Interviewer: How does a nanobody grip a mostly helical surface where charged side chains sit among leucines, aromatic rings and exposed loop backbone? That is the problem posed by this site on the damage-inducible protein CinA from Alphaproteobacteria.

The target sequence is: MNFDKKTYTLASDIIKISSRIGHRIIVAESCTGGLISAALTEVSGAGKVIEGGFFVYSNEMKFKQLGISEDLYMEYGSVSKEMAYQMAHGALENSNANIALGVTGIAGPTGGTPEKPVGLVHICALQKNGDKFEMKYIFRGEDRSGIRMKTVGEALTILKQIIDKNQYA

The starting nanobody is: QVQLQESGGGLVQAGGSLRLSCAASGSVFSLYRMTWYRQAPGKQREWVATMFLADYELYASSVEGRFTLSRDNAKNTVYLQMNSLKPEDTAVYYCNLSNRFERYWGQGTQVTVSS

This is the structural model for those sequences.
Amino acid sequence: MNFDKKTYTLASDIIKISSRIGHRIIVAESCTGGLISAALTEVSGAGKVIEGGFFVYSNEMKFKQLGISEDLYMEYGSVSKEMAYQMAHGALENSNANIALGVTGIAGPTGGTPEKPVGLVHICALQKNGDKFEMKYIFRGEDRSGIRMKTVGEALTILKQIIDKNQYA
Amino acid sequence: QVQLQESGGGLVQAGGSLRLSCAASGSVFSLYRMTWYRQAPGKQREWVATMFLADYELYASSVEGRFTLSRDNAKNTVYLQMNSLKPEDTAVYYCNLSNRFERYWGQGTQVTVSS
């Protein structure tokens, strides 16, 4: 097991609760390389909850696999709240999931600008009814692996918050 | 097969308003993306606005604050409310309905804004 105990506990809670309420989850990942999906599928019983995932590392894969608009990419870039939303939306569109994550960011050590620095990450959680939760992070003082793993932690935290709300709705 | 029909175009004075409609036959709007494009004579088609799920809408900077998308799922119709129109908004407006595999285009509706 390559994930710390806090990460595993979050994933375990997500799987248990989502299985109980009959919700399925899909993840669209770029900068995390599939690590969010791996953390969730580390849990026994994940197959009842995890619909699948998209690893859309190049912009071309975002267009082809998730149907993301090139016009919107040109307007907002590949690391933006708008891209994270479109990734989550595309994942929902191409699945039977109730909840999708879209995750995009700049893991470094290169690729940053003053406006979009290394460590910038956008996460969108989107439900089929249109409810969304959007977060922006800048993980300063982290190397590439650190940025990716902090992103996993925050993505699971967001999923946990949504699932907690859904079980009492 | 989805077919799209735009309507609501016309001639209007600068500062005026128009509401464009895009009616779809046989489609489910909830997961499709609906986009308005426009094309002025001799220019390339440009993106105007896109509607996603429910309340998520994105607008080109040239129209933000003046144009508003809305949807009536019972009528399979999407609307573009165009306020504070400028001569620069003169174009043929096209609606586009799309997902990963499918793209549908209407025939367009002319909007002419006189000074």
């Amino acid at each position: 097991m390559n994930f710390d105990k806090k990460t595993y506990t979050l994933a375990s809670d997500i799987i248990k609760i989502s299985s109980r309420i009959g919700h399925r989850i899909i993840v669209a990942e770029s900068c995390t390389g599939g690590l969010i999906s791996a953390a969730l599928t580390e849990v026994s019983g994940a197959g009842k909850v995890i619909e699948g995932g998209f690893f859309v590392y190049s912009n071309e894969m975002k267009f082809k696999q998730l149907g993301i608009s090139e016009d919107l990419y040109m307007e907002y870039g590949s690391v933006s709240k708008e891209m994270a939303y479109q990734m989550a939306h595309g994942a929902l569109e191409n699945s039977n999931a109730n909840i999708a994550l879209g995750v995009t960011g700049i893991a470094g050590p290169t690729g940053g600008t003053p406006e979009k620095p290394v460590g910038l990450v956008h996460i969108c959680a989107l439900q089929k009814n249109g409810d969304k939760f959007e977060m922006k992070y800048i993980f300063r003082g982290e190397d590439r692996s650190g940025i990716r793993m902090k992103t996993v932690g925050e993505a699971l935290t967001i999923l946990k918050q949504i699932i907690d709300k859904n079980q009492y709705a | 097969q989805v077919q799209l029909q735009e309507s609501g175009g016309g001639l209007v004075q600068a500062g005026g308003s128009l509401r464009l409609s895009c009616a779809a036959s046989g489609s489910v709007f909830s997961l499709y993306r609906m986009t308005w494009y426009r094309q002025a004579p001799g220019k390339q088609r440009e993106w105007v606005a896109t509607m996603f799920l429910a309340d998520y809408e994105l607008y080109a900077s040239s129209v933000e604050g003046r144009f508003t998308l809305s949807r009536d799922n019972a009528k399979n119709t999407v609307y573009l409310q165009m306020n504070s129109l400028k001569p620069e908004d003169t174009a043929v407006y096209y609606c586009n309905l799309s997902n990963r595999f499918e793209r549908y285009w209407g025939q367009g509706t002319q909007v002419t804004v006189s000074s």

Designer: It has to cover the greasy parts while giving buried polar groups a partner. Every structure and outcome here comes from a prediction model, and real binding may differ. Numbering runs sequentially along each chain, without an antibody scheme.

Interviewer: The first round makes R33→T in the nanobody's CDR1. What happens?

Designer: Predicted affinity is far lower. R33 forms a salt bridge with the target's E93, hydrogen-bonds to the backbone of G67 and rests against H89. Threonine has neither the reach nor the charge, and the model finds no reliable placement for the nanobody.

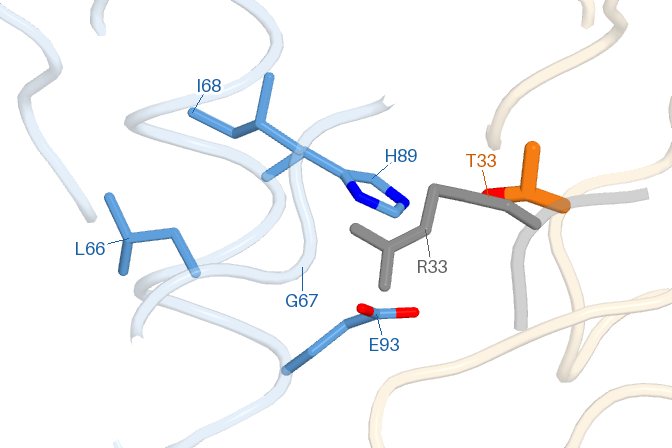
R33→T near target residues L66, G67, I68, H89 and E93, with the old side chain gray, the new one orange and the target blue. In every panel, a dashed line is a polar contact in that particular model; the text follows the consensus of the predictions, so the two can differ.

Interviewer: And R33→T together with F101→L in CDR3?

Designer: That also comes out far behind in the prediction, again without a trustworthy pose. F101 only grazes the target's N94 at the start. Losing the arginine could account for the result, so we learn little about the leucine.

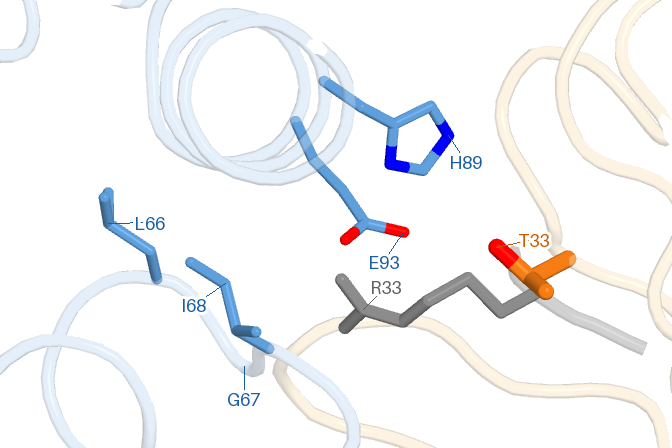
R33→T beside target residues L66, G67, I68, H89 and E93.

Interviewer: What about S98→Q and N99→Q, both in CDR3?

Designer: They are expected to help, and this becomes the incumbent. S98 has no lasting contact, whereas the longer glutamine hydrogen-bonds to the target's G67 backbone. Position 99 eases away from E93. The binder's F101 settles against the target's K64 and Q65, while R100 gives up its hydrogen bonds to Q65. The new backbone bond may matter, but neither edit is tested alone.

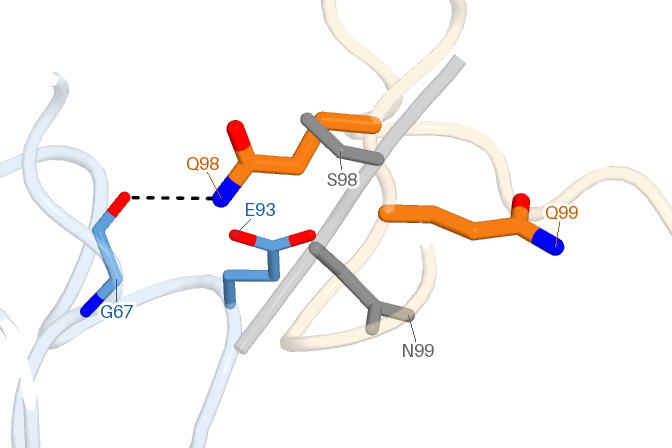
S98→Q and N99→Q with target residues G67 and E93.

Interviewer: Next come L58→A in CDR2 and F101→Y.

Designer: By the model, that design is much less likely to bind. L58 lies across the target's L72, Y76 and E82, but alanine reaches only L72. Tyrosine at 101 hydrogen-bonds to the target's Q65 backbone and touches N94, while leaving K64, L66 and G67. Either loss of coverage could be responsible.

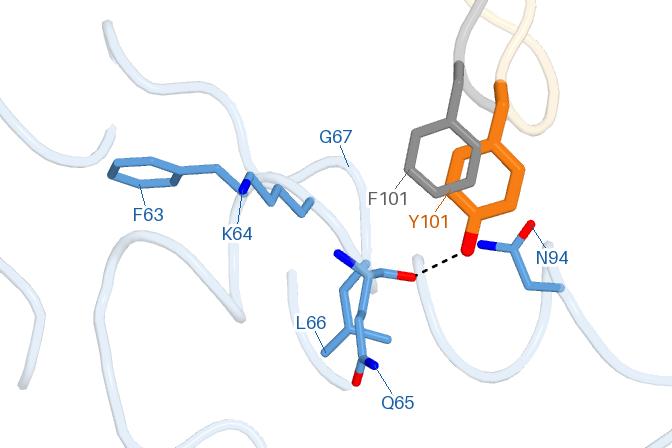
F101→Y among target residues F63, K64, Q65, L66, G67 and N94.

Interviewer: How does F52→L, in CDR2, fare alone?

Designer: It is expected to hurt badly. The phenylalanine ring nestles among the target's L72, Y85, Q86 and H89, and leucine keeps only Y85. In this setting, the smaller side chain apparently cannot span the patch.

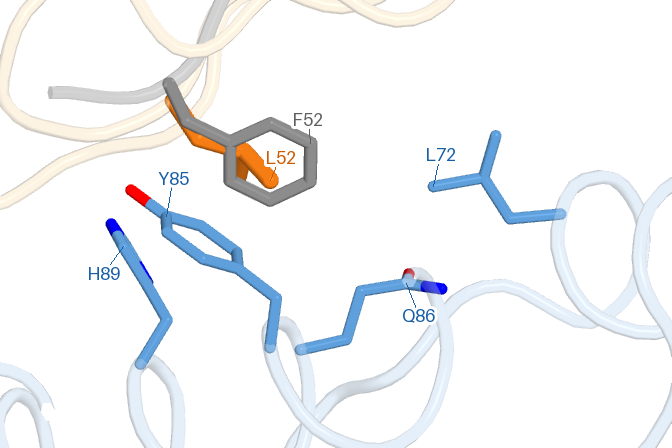
F52→L facing target residues L72, Y85, Q86 and H89.

Interviewer: Then L31→Y in CDR1, with Y56→P in CDR2?

Designer: Predicted affinity falls steeply. L31 sits against the target's L92 and E93, and Y56 against Y85 and K132. After the edits, the model cannot place the nanobody with confidence. Tyrosine may crowd position 31, or proline may distort CDR2 while removing an aromatic contact.

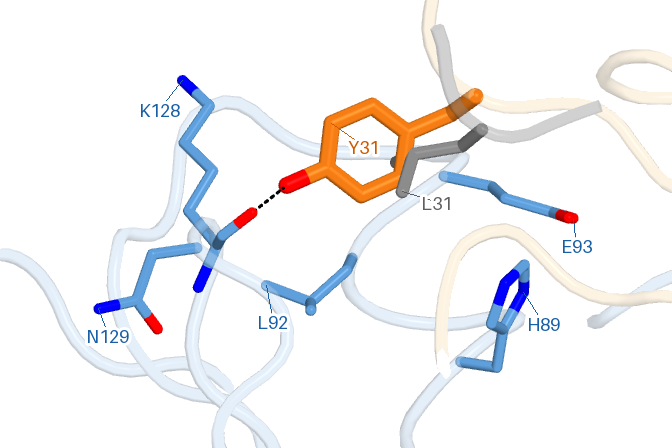
L31→Y near target residues H89, L92, E93, K128 and N129.

Interviewer: What do L58→N and Y59→F do in CDR2?

Designer: The pair lands far behind the incumbent in the prediction. Asparagine still meets the target's L72 and Y76 but loses E82. Position 59, previously just brushing Y76, now bonds to it through its backbone. A polar amide is plausibly a poor cover for this greasy patch, though the edits cannot be separated.

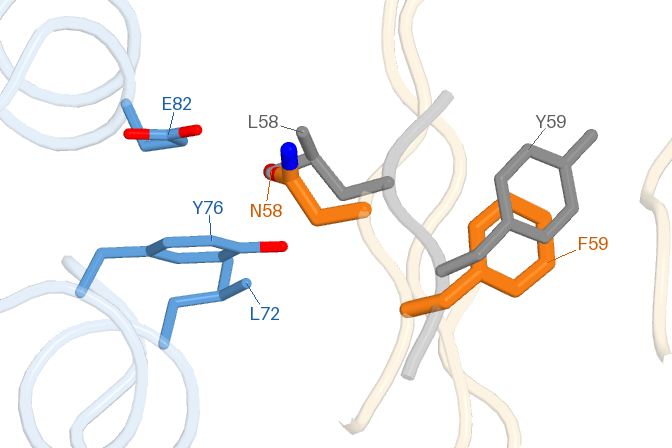
L58→N and Y59→F with target residues L72, Y76 and E82.

Interviewer: And F101→L by itself?

Designer: Predicted affinity is higher, so it joins the incumbent. The phenylalanine presses on the target's stretch from K64 to G67, while leucine only skims that stretch and N94. The binder's Q98 now also rests against G67. A smaller neighbor may let it settle, though the contacts don't fully explain the gain.

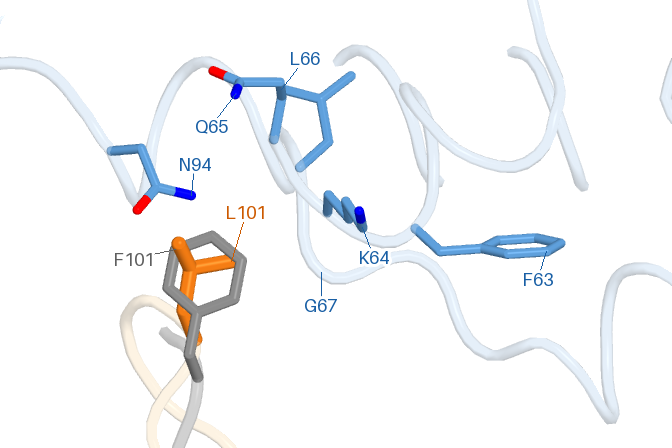
F101→L among target residues F63, K64, Q65, L66, G67 and N94.

Interviewer: Now F52→Y with R100→K in CDR3.

Designer: This one is less likely to bind, by the model. Tyrosine keeps the target's Y85 and H89 and hydrogen-bonds to Q86, but loses L72. Lysine preserves the backbone bond to the target's E93 without arginine's close fit against it. The added hydrogen bond does not appear to repay those losses.

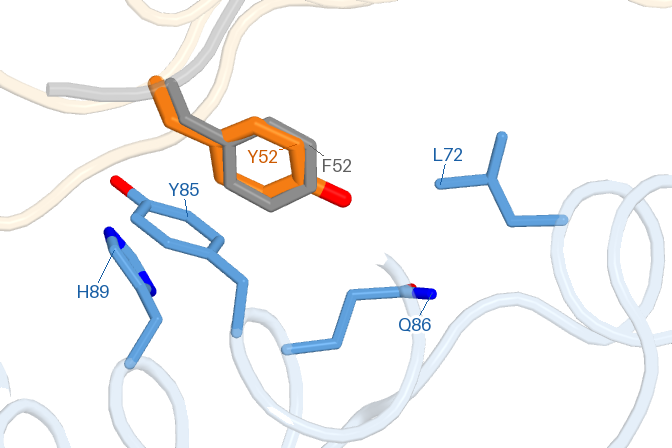
F52→Y facing target residues L72, Y85, Q86 and H89.

Interviewer: What about L31→V with A54→G in CDR2?

Designer: They come out ahead in the prediction and are both carried forward. Valine keeps the target's L92 and E93 and adds side-chain contact with H89 and K128, while glycine draws back from G130. The backbone bond to H89 passes from the binder's position 31 to Y32. The binder's L53 gains one to Y85, although Y37 loses its bond to D71. Smaller residues may let both loops seat better, but the credit is shared.

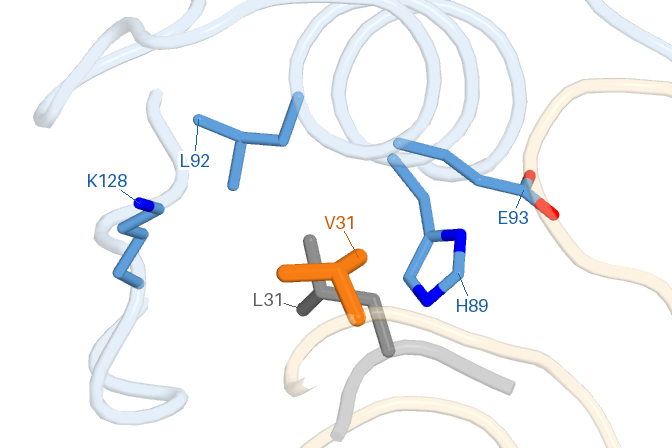
L31→V against target residues H89, L92, E93 and K128.

Interviewer: The next round pairs V28→I in CDR1 with F52→L.

Designer: Predicted affinity is about unchanged, and the incumbent stays. Position 28 has no stable target contact either way. Leucine at 52 loses the target's L72 but now retains Q86 and H89 alongside Y85. That wider coverage may be why it costs less than before.

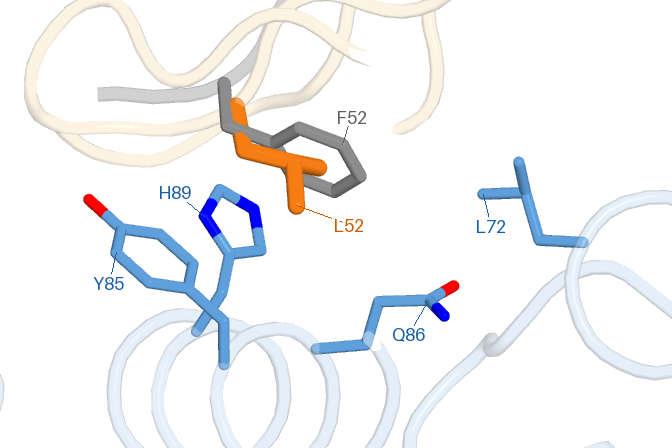
F52→L with target residues L72, Y85, Q86 and H89.

Interviewer: And F52→L with R103→N in CDR3?

Designer: That combination is expected to hurt a great deal. Leucine holds only the target's Y85 and H89, and the binder's V31 slips off H89 and L92. Neither residue at 103 engages the target steadily, so any effect from there is probably indirect.

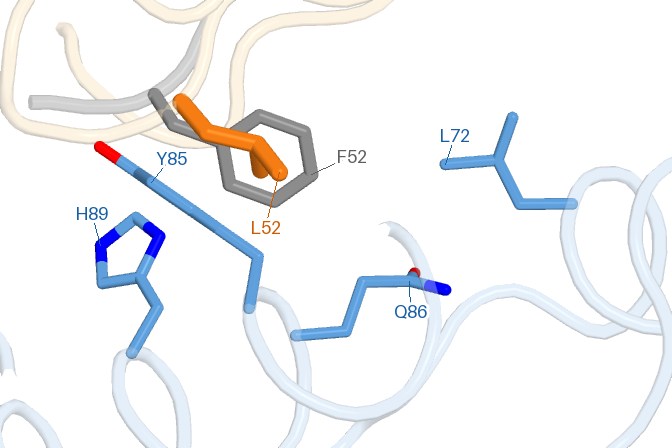
F52→L beside target residues L72, Y85, Q86 and H89.

Interviewer: What if F52→L comes with M34→L in CDR1?

Designer: The prediction puts it roughly level with the incumbent, which remains. Position 34 stays off the interface. Leucine at 52 again covers the target's Y85, Q86 and H89, and the binder's T50 picks up L72. R33 loses its salt bridge to the target's E93, so that bond alone may not explain arginine's value.

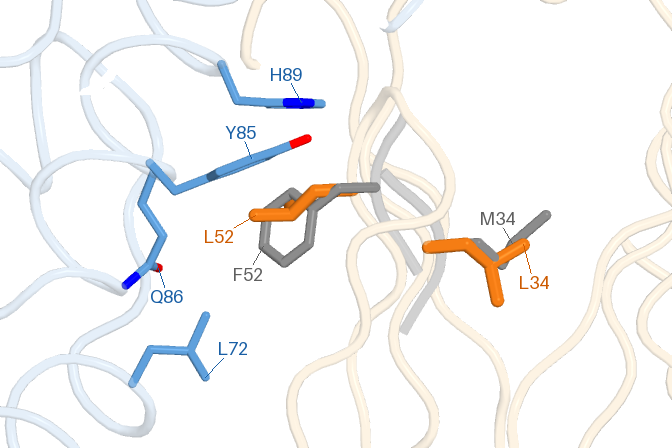
F52→L and M34→L with target residues L72, Y85, Q86 and H89.

Interviewer: How about Y56→R and L58→I in CDR2?

Designer: Predicted affinity is much lower. Arginine stays on the target's Y85 and forms a salt bridge with E134, but brings positive charge close to K132, where tyrosine had rested. Isoleucine keeps L72 and Y76 but misses E82. Repulsion, poorer fit or both could outweigh the new bridge.

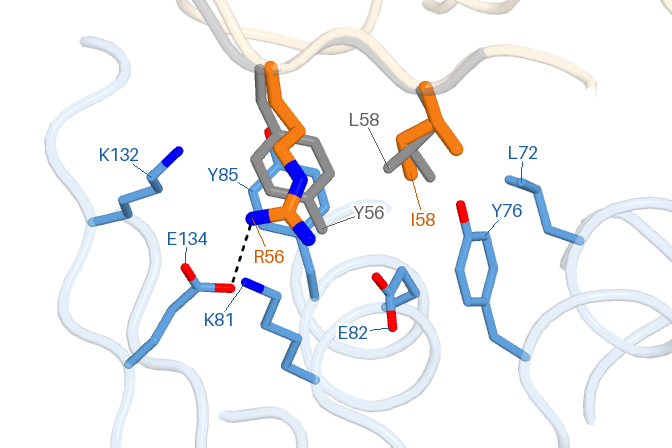
Y56→R and L58→I near target residues L72, Y76, K81, E82, Y85, K132 and E134.

Interviewer: And E57→T, also in CDR2?

Designer: It is expected to make little difference, and is not kept. Neither side chain makes lasting contact with the target.

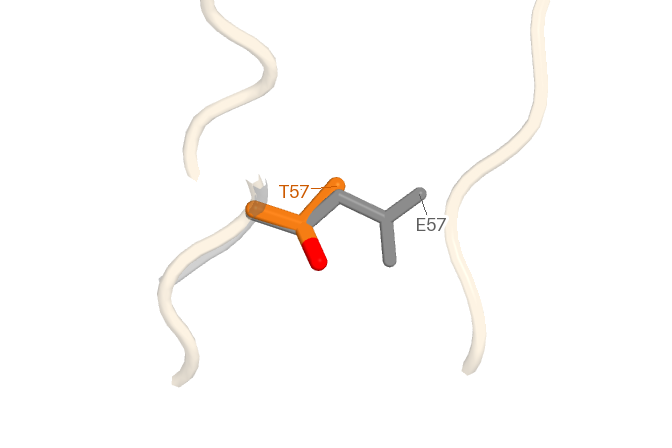
E57→T, with no target residue close enough to be drawn.

Interviewer: Which design stands best overall?

Designer: The one carrying L31→V, A54→G, S98→Q, N99→Q and F101→L. It comes out far ahead of the start in the prediction, with a confidently modelled interface.

Its sequence is: QVQLQESGGGLVQAGGSLRLSCAASGSVFSVYRMTWYRQAPGKQREWVATMFLGDYELYASSVEGRFTLSRDNAKNTVYLQMNSLKPEDTAVYYCNLQQRLERYWGQGTQVTVSS

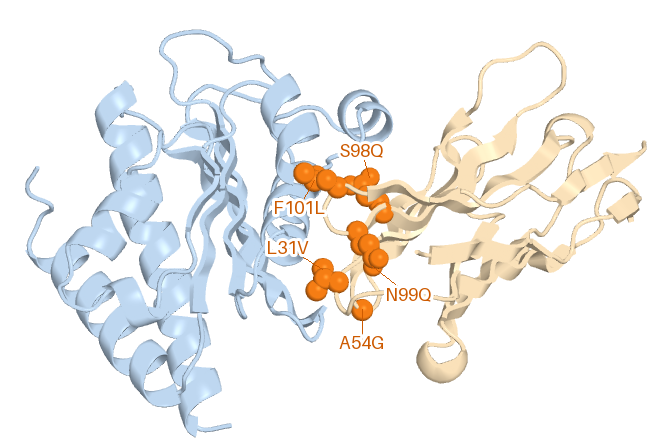
The final complex, with the target pale blue, the binder pale orange and side chains that differ from the start as orange spheres.

Interviewer: So what does this target want from a binder?

Designer: The predictions favor long polar side chains beside the target's G67 loop: arginine at 33, which also reaches E93, and glutamine at 98, introduced along with glutamine at 99. They favor a hydrophobic face over the target's L72, Y76, Y85 and H89, built from the binder's W47, F52, L53, Y56 and L58. Leucine at 52 at best ties with phenylalanine, and every replacement at 58 loses the target's E82 and falls behind, though always with a second edit.

Around that face, the model prefers modest side chains: leucine at 101, and valine at 31 together with glycine at 54. It argues against shortening R33, and more tentatively against proline at 56 or positive charge beside the target's K132. A new hydrogen bond or salt bridge is not expected to pay when it arrives at the cost of close packing.